User: The target is a DUF4303 domain-containing protein from Pasteurella: MSYNLKNLEEVIANKLQEAVHIYKNRELKVLDIGIFPWHKSIEISLLFSDEKVDVDDIAAWENYNFSDIYEGKWQEAQIIGDEMYQVWEKECNVIPILEDFAEAVSSDTVTNIIKMFNLAPDFVVQLLNPDDSESKNFISKKFN

The starting nanobody, numbered sequentially along its chain: EVQLVESGGGLVQAGGSLRLSCVASGINANLDAAAWYRQPPGNERDWVATIVDDVTFYADSVKGRFTVSRDNAKNTLYLQMNSLEPEDTATYYCWDVVTKIWGQGTLVTVSS

The two are predicted to dock like this:
């Protein structure tokens, strides 16, 4: 089964490593990890300091869903998406899945890749419950 | 202060192999999270490979030909380069992710 902590870490780290290369000259202000089990999707979004958009309006970010739903390049995420859908469908509860991804994103493997970005002084990684407009951030790790 | 020193560069014919080393020294120096970059003549530095603990990542242009590894006992990062092409000609730098320190670089020239 591909839905396990180590594989979550590696899939996220691998996609972020691609982004580090692409955006080497931009200052990263927010990294959003979007988890939507009912859509079988993991959606990584990037907000850079030079953007003039509302931080809370993720869909308006220039690099909303950078990780790519439209090119099929992230096959490992599709496998995890299918499996997390099965987990979610059984209990109809997103919270344990958000906690699993929060643990993966907080790992040394993923956080060391995040540190490769040019990070803003007030940089934030966020993982929010998409069904809760007042969601806490499931990521507590600090990067400054 | 942490210092990184690359070595192992040189002239090699296309199709050949070369192994680069990067030795980390200084108080609390380690290479738990480190990367190789390269700068072709007249161009920007480009990412080549990253190692974080036991997980490795590679740029598409080198995947399958280059291997990054680490020897913690020697505090040394390696880059094994096989099937070298003239496009691999560059100054190669190691980079410490945590300290953001660069090495001085080692020149690799691949002749056709």
């Amino acid at each position: 089964m591909s839905y396990n902590l180590k594989n979550l870490e590696e899939v996220i780290a691998n996609k972020l490593q691609e982004a580090v290369h692409i955006y080497k000259n931009r200052e990263l202000k927010v990294l959003d990890i979007g988890i939507f089990p009912w859509h079988k999707s993991i959606e990584i979004s990037l907000l850079f300091s030079d953007e003039k958009v509302d931080v809370d309006d993720i869909a308006a970010w220039e690099n909303y869903n950078f990780s790519d739903i439209y090119e099929g390049k992230w096959q490992e995420a599709q496998i995890i998406g299918d499996e997390m859908y099965q987990v979610w469908e059984k209990e109809c509860n997103v919270i344990p899945i958000l906690e699993d991804f929060a643990e993966a994103v907080s790992s040394d493997t993923v956080t060391n890749i995040i540190k490769m970005f040019n990070l803003a002084p007030d940089f934030v990684v966020q993982l929010l419950n998409p069904d809760d407009s007042e969601s806490k951030n499931f990521i507590s790790k600090k990067f400054n | 202060e942490v210092q990184l020193v690359e070595s192992g560069g040189g002239l090699v014919q296309a199709g050949g192999s070369l192994r680069l080393s990067c030795v980390a020294s200084g108080i609390n120096a380690n290479l738990d999270a480190a990367a190789w970059y390269r700068q072709p003549p007249g161009n920007e530095r480009d990412w080549v490979a990253t190692i974080v603990d036991d997980v490795t990542f590679y740029a598409d242009s080198v995947k399958g030909r280059f291997t990054v590894s680490r020897d913690n006992a020697k505090n040394t990062l390696y880059l094994q380069m096989n099937s070298l092409e003239p496009e691999d000609t560059a100054t190669y730098y190691c980079w410490d992710v945590v300290t953001k320190i660069w090495g001085q670089g080692t020149l690799v020239t691949v002749s056709s």

Model: All structures and outcomes here are model predictions, untested by experiment.

User: The first round is T50P, in the binder's CDR2. Thr50 hydrogen-bonds to target Gln17 and rests against Met116. Identify the impact on binding strength.

Model: Predicted binding strength decreases, and the model cannot place the binder with confidence. Proline lacks the hydroxyl for Gln17 and may also distort the backbone. The starting design remains the parent.

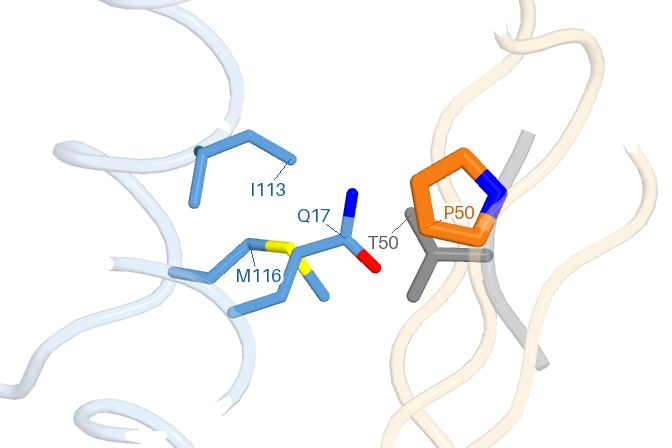
T50P near target Gln17, Ile113 and Met116, with the old side chain gray, the new one orange and target residues blue. In every panel, a dashed line is a polar contact in that particular model; the text goes by what most predictions agree on, which may be fewer bonds.

User: Val55, in CDR2, only grazes target Glu10 and Thr109. Is the V55M variant a weaker or stronger partner?

Model: Stronger, the prediction suggests. Met55 packs against both residues, and binder Asp53 gains a hydrogen bond to Thr109. The longer side chain probably fills space that valine left open. This becomes the parent.

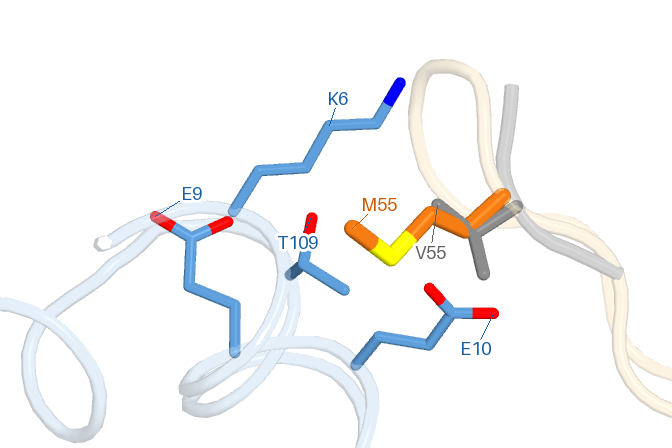
V55M with target Lys6, Glu9, Glu10 and Thr109.

User: Phe57, in CDR2, lies against target Ala13, Asn14, Gln17 and Ile113, while Lys100, in CDR3, hydrogen-bonds to the backbone of target Lys115. F57M with K100Q: good idea or bad idea?

Model: Bad idea by the prediction; binding drops, so neither is kept. Gln100 preserves the backbone bond, but Met57 loses Ala13. Binder Asp54 gains a salt bridge to target Lys6, to no net benefit. Losing the ring may be the cost, though the two mutations cannot be judged separately.

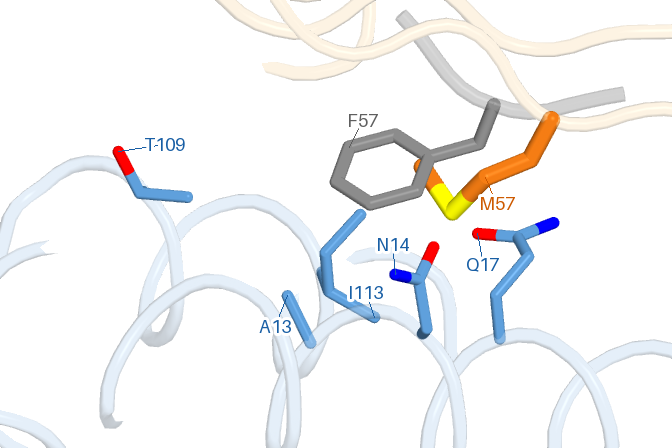
F57M with target Ala13, Asn14, Gln17, Thr109 and Ile113.

User: Val97, in CDR3, packs against target Lys115 and Met116. Does V97E strengthen binding?

Model: No, predicted binding gets much weaker, and no reliable pose emerges. A nearby lysine might seem to invite an acid, but this position probably needs nonpolar contact with Met116 and the hydrocarbon part of Lys115, where burying a charge is costly.

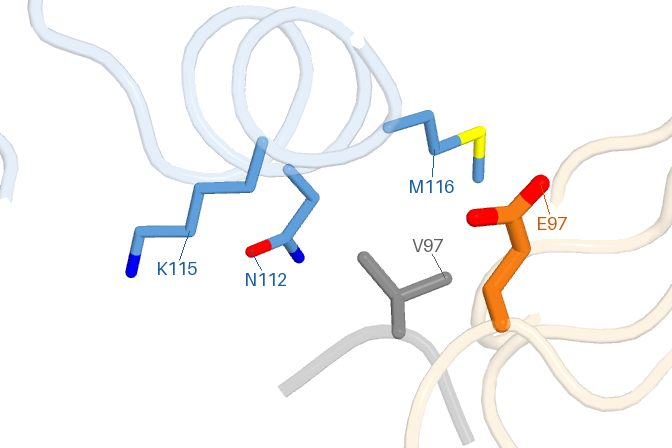
V97E with target Asn112, Lys115 and Met116.

User: The parent still has Phe57 against target Ala13, Asn14, Gln17 and Ile113. Which direction does binding move with F57W?

Model: Sharply upward, in the model. Trp57 keeps all four contacts and adds a hydrogen bond to Asn14, while binder Met55 now reaches Ala13. A broader ring carrying an NH donor seems to suit this partly polar helical surface, outweighing a lost salt bridge between binder Asp46 and target Lys24. This is the new parent.

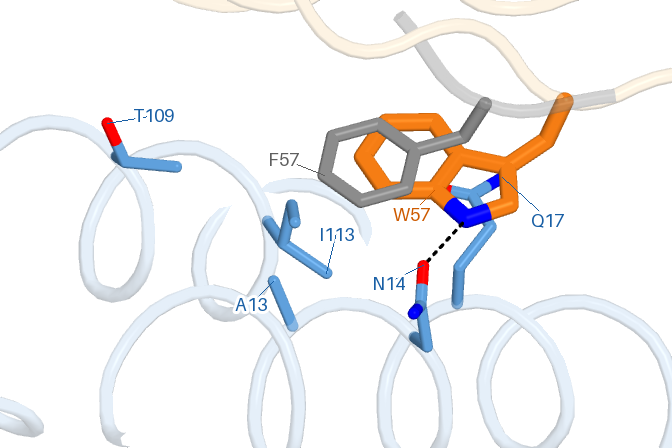
F57W with target Ala13, Asn14, Gln17, Thr109 and Ile113.

User: Val52, in CDR2, sits against target Thr109. Is V52S likely to make the binder stickier?

Model: No, it is predicted to be far less sticky. Ser52 hydrogen-bonds to target Asn112, and salt bridges form to target Lys6 and Lys24, but the packing on Thr109 goes, as does Met55's contact with Ala13. Valine's nonpolar bulk apparently matters more than these polar gains.

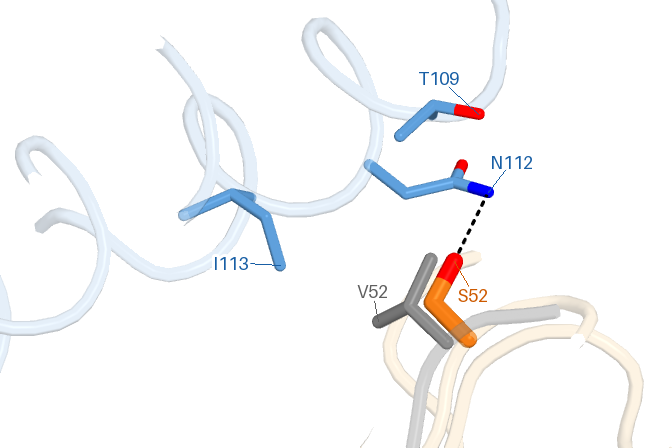
V52S with target Thr109, Asn112 and Ile113.

User: Met55 now rests on target Glu10 and Ala13. Identify the impact of M55N.

Model: Computed binding strength falls steeply. Asn55 only brushes Glu10 and Thr109, and binder Trp57 loses its packing against Asn14. Valine made similarly faint contact, so methionine's reach is probably what counts.

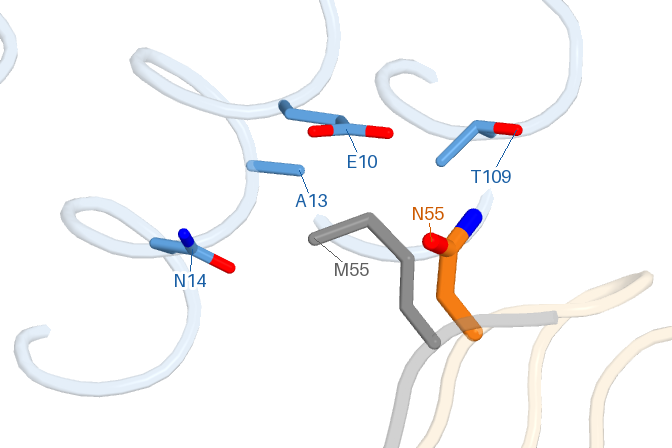
M55N with target Glu10, Ala13, Asn14 and Thr109.

User: Trp95, in CDR3, leans on target Met116. Is the W95L variant a weaker or stronger partner?

Model: Weaker, according to the model. Leu95 makes no lasting contact with the target, and binder Val97 loses Lys115. Leucine is hydrophobic too, but seems too small to span the gap to Met116.

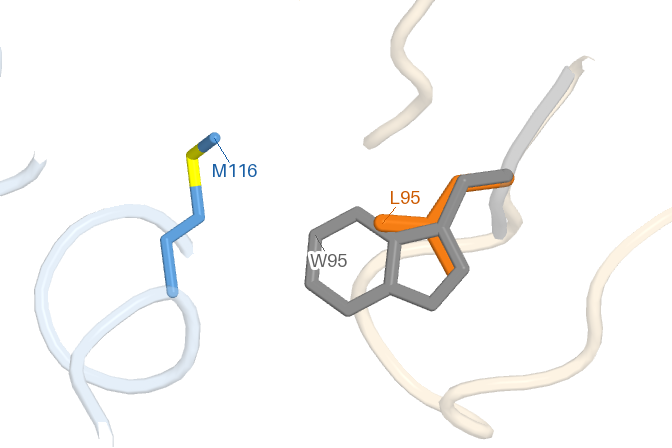
W95L with target Met116.

User: Back to Val97, which touches target Lys115 and Met116. V97P: good idea or bad idea?

Model: Bad idea; predicted affinity drops a long way. Pro97 holds Met116 but loses Lys115, and binder Thr50 no longer contacts Gln17. Proline's constrained backbone may reshape CDR3 and disturb how the whole binder sits.

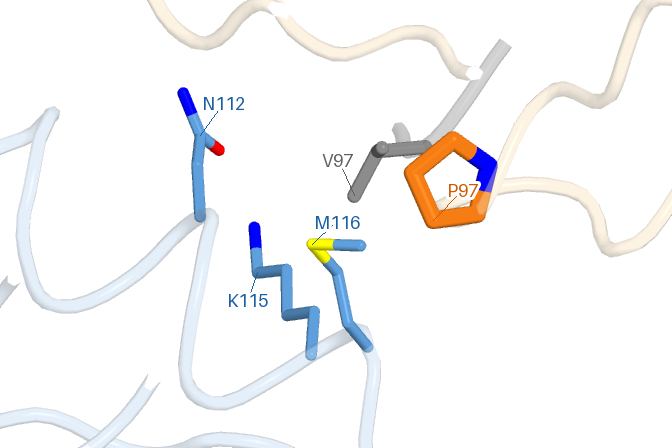
V97P with target Asn112, Lys115 and Met116.

User: Trp57 covers target Ala13, Asn14, Gln17 and Ile113 and hydrogen-bonds to Asn14. Does W57L strengthen binding?

Model: No, modelled binding gets far weaker. The binder shifts, leaving Leu57 against Asn112 and Met116 instead, and framework Trp47 loses target His21. The large ring probably anchors the binder's orientation in a way leucine cannot.

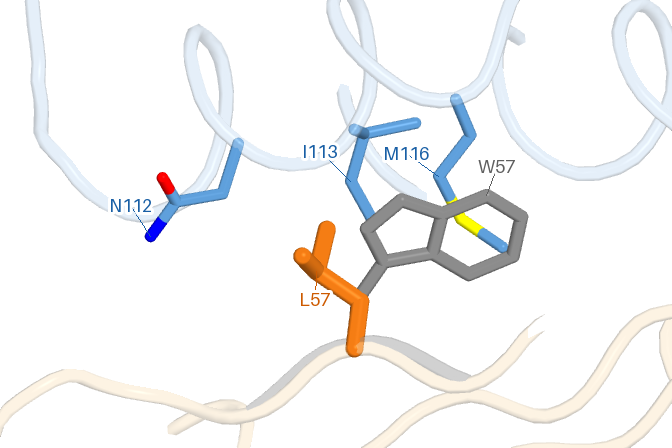
W57L with target Asn112, Ile113 and Met116, the old binder overlaid on the new pose.

User: Asp53, in CDR2, hydrogen-bonds to target Thr109, and Val97 contacts Lys115 and Met116. Which direction does binding move with D53G and V97I together?

Model: Upward, the model predicts, and both pass into the parent. Gly53 has no stable target contact, while Ile97 keeps both of valine's partners. Isoleucine may fill that spot better, and removing Asp53 may ease repulsion from target Asp108, which lay close to it in the starting design. Neither mutation is tested alone, so the credit cannot be assigned.

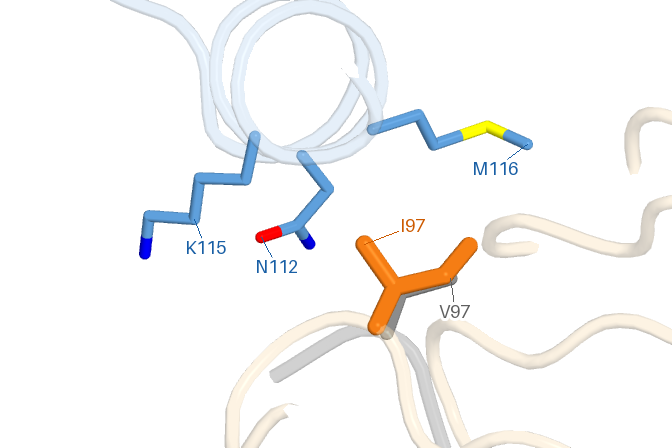
V97I with target Asn112, Lys115 and Met116.

User: Thr50 hydrogen-bonds to target Gln17 and packs against both it and Met116. Is T50G likely to make the binder stickier?

Model: No, the expectation is much less sticky. Gly50 has no persistent contact with the target. With no side chain, it offers neither hydroxyl nor packing surface, and probably leaves a gap between Gln17 and Met116.

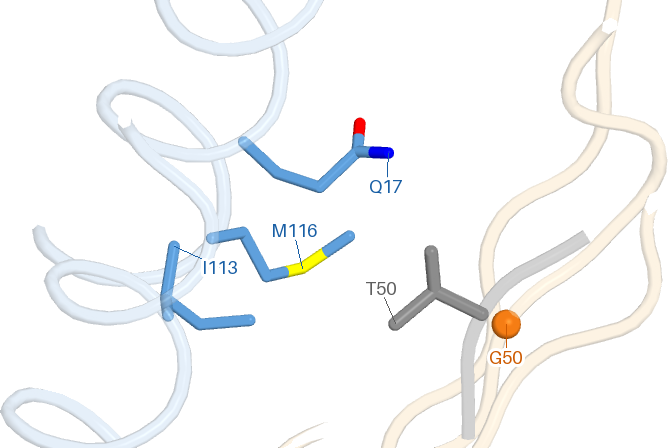
T50G with target Gln17, Ile113 and Met116.

User: In this parent, Trp57 packs against target Ala13, Gln17 and Ile113 and hydrogen-bonds to Asn14. Identify the impact of the reversion W57F.

Model: Predicted binding strength decreases. Phe57 touches all four residues but cannot make the hydrogen bond, and binder Met55 moves off Ala13 toward Glu9 and Thr109. As in the earlier comparison, tryptophan's NH and extra area are the likely advantage.

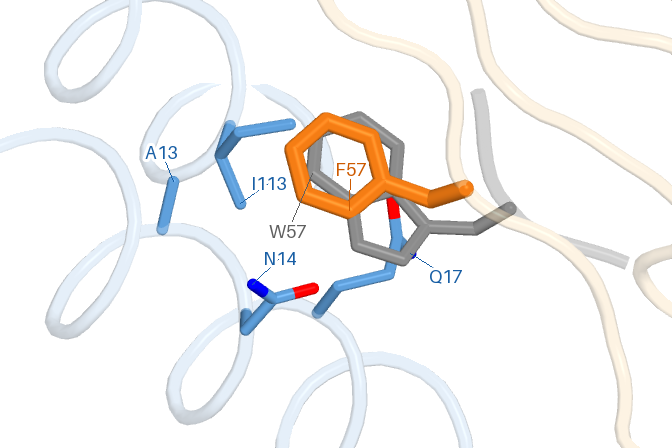
W57F with target Ala13, Asn14, Gln17 and Ile113.

User: Ala33, in CDR1, sits against target Asn112. Is the A33V variant a weaker or stronger partner?

Model: Much weaker, the prediction says. Val33 still touches Asn112, but binder Val52 loses Ile113, Met55 loses Ala13 and Ile97 loses Lys115. The space appears tight, so extra bulk may prop the surfaces apart.

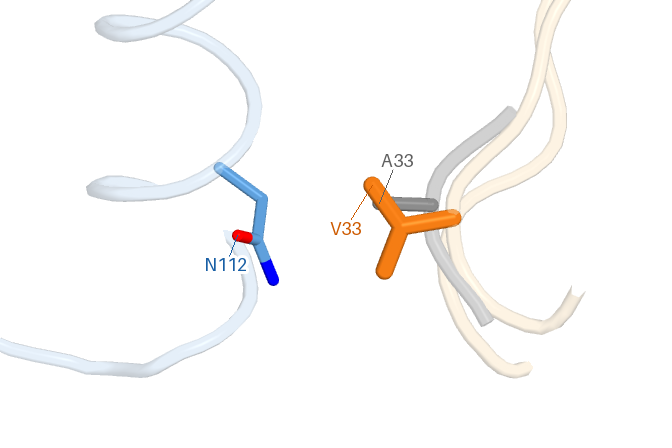
A33V with target Asn112.

User: Thr50 still has its hydrogen bond to target Gln17 and its packing on Gln17 and Met116. T50S: good idea or bad idea?

Model: Bad idea in the model; binding drops, though less than with glycine. Ser50 keeps the hydrogen bond but loses the packing. That suggests both threonine's hydroxyl and its methyl group contribute.

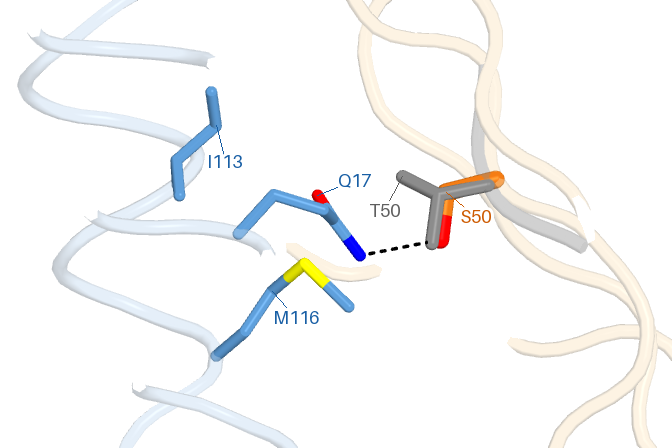
T50S with target Gln17, Ile113 and Met116.

User: Which design comes out best, and what does this target want?

Model: The best carries D53G, V55M, F57W and V97I. It has a confidently modelled interface and is predicted to bind far better than the start.

Its sequence is: EVQLVESGGGLVQAGGSLRLSCVASGINANLDAAAWYRQPPGNERDWVATIVGDMTWYADSVKGRFTVSRDNAKNTLYLQMNSLEPEDTATYYCWDIVTKIWGQGTLVTVSS

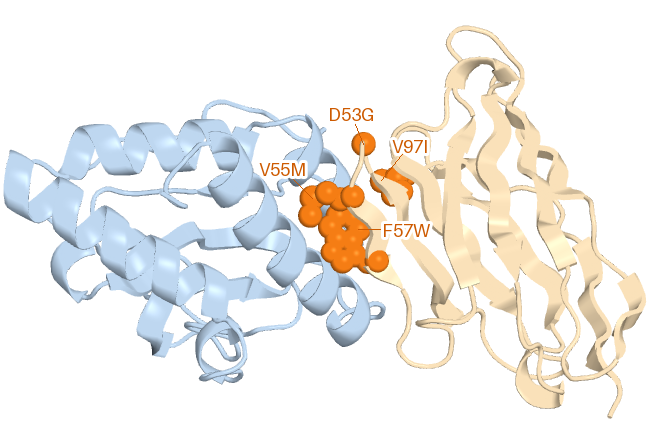
The final complex, with the target pale blue, the binder pale orange and side chains that differ from the start as orange spheres.

The predictions favor close packing on two helical stretches of the target, Glu10 to His21 and Thr109 to Met116. In the binder's CDR2, they favor tryptophan at 57 to cover Ala13, Gln17 and Ile113 and bond to Asn14, a long nonpolar side chain at 55 for Glu10 and Ala13, valine at 52 against Thr109 and Ile113, and threonine at 50 to bridge Gln17 and Met116.

In CDR3, they favor a large aromatic at 95 for Met116 and a branched hydrophobic residue at 97 for Lys115 and Met116. Binder position 33 does better small, and the hydrogen bond from 53 appears dispensable, at least alongside Ile97. Binder Trp47 on His21 and Lys100 on the Lys115 backbone complete the interface, though neither is tested alone.

The predictions argue against proline at 50 or 97, an acid at 97, added bulk at 33, smaller side chains at 50, 57 or 95, and short polar ones at 52 or 55. Extra salt bridges do not appear to make up for lost packing.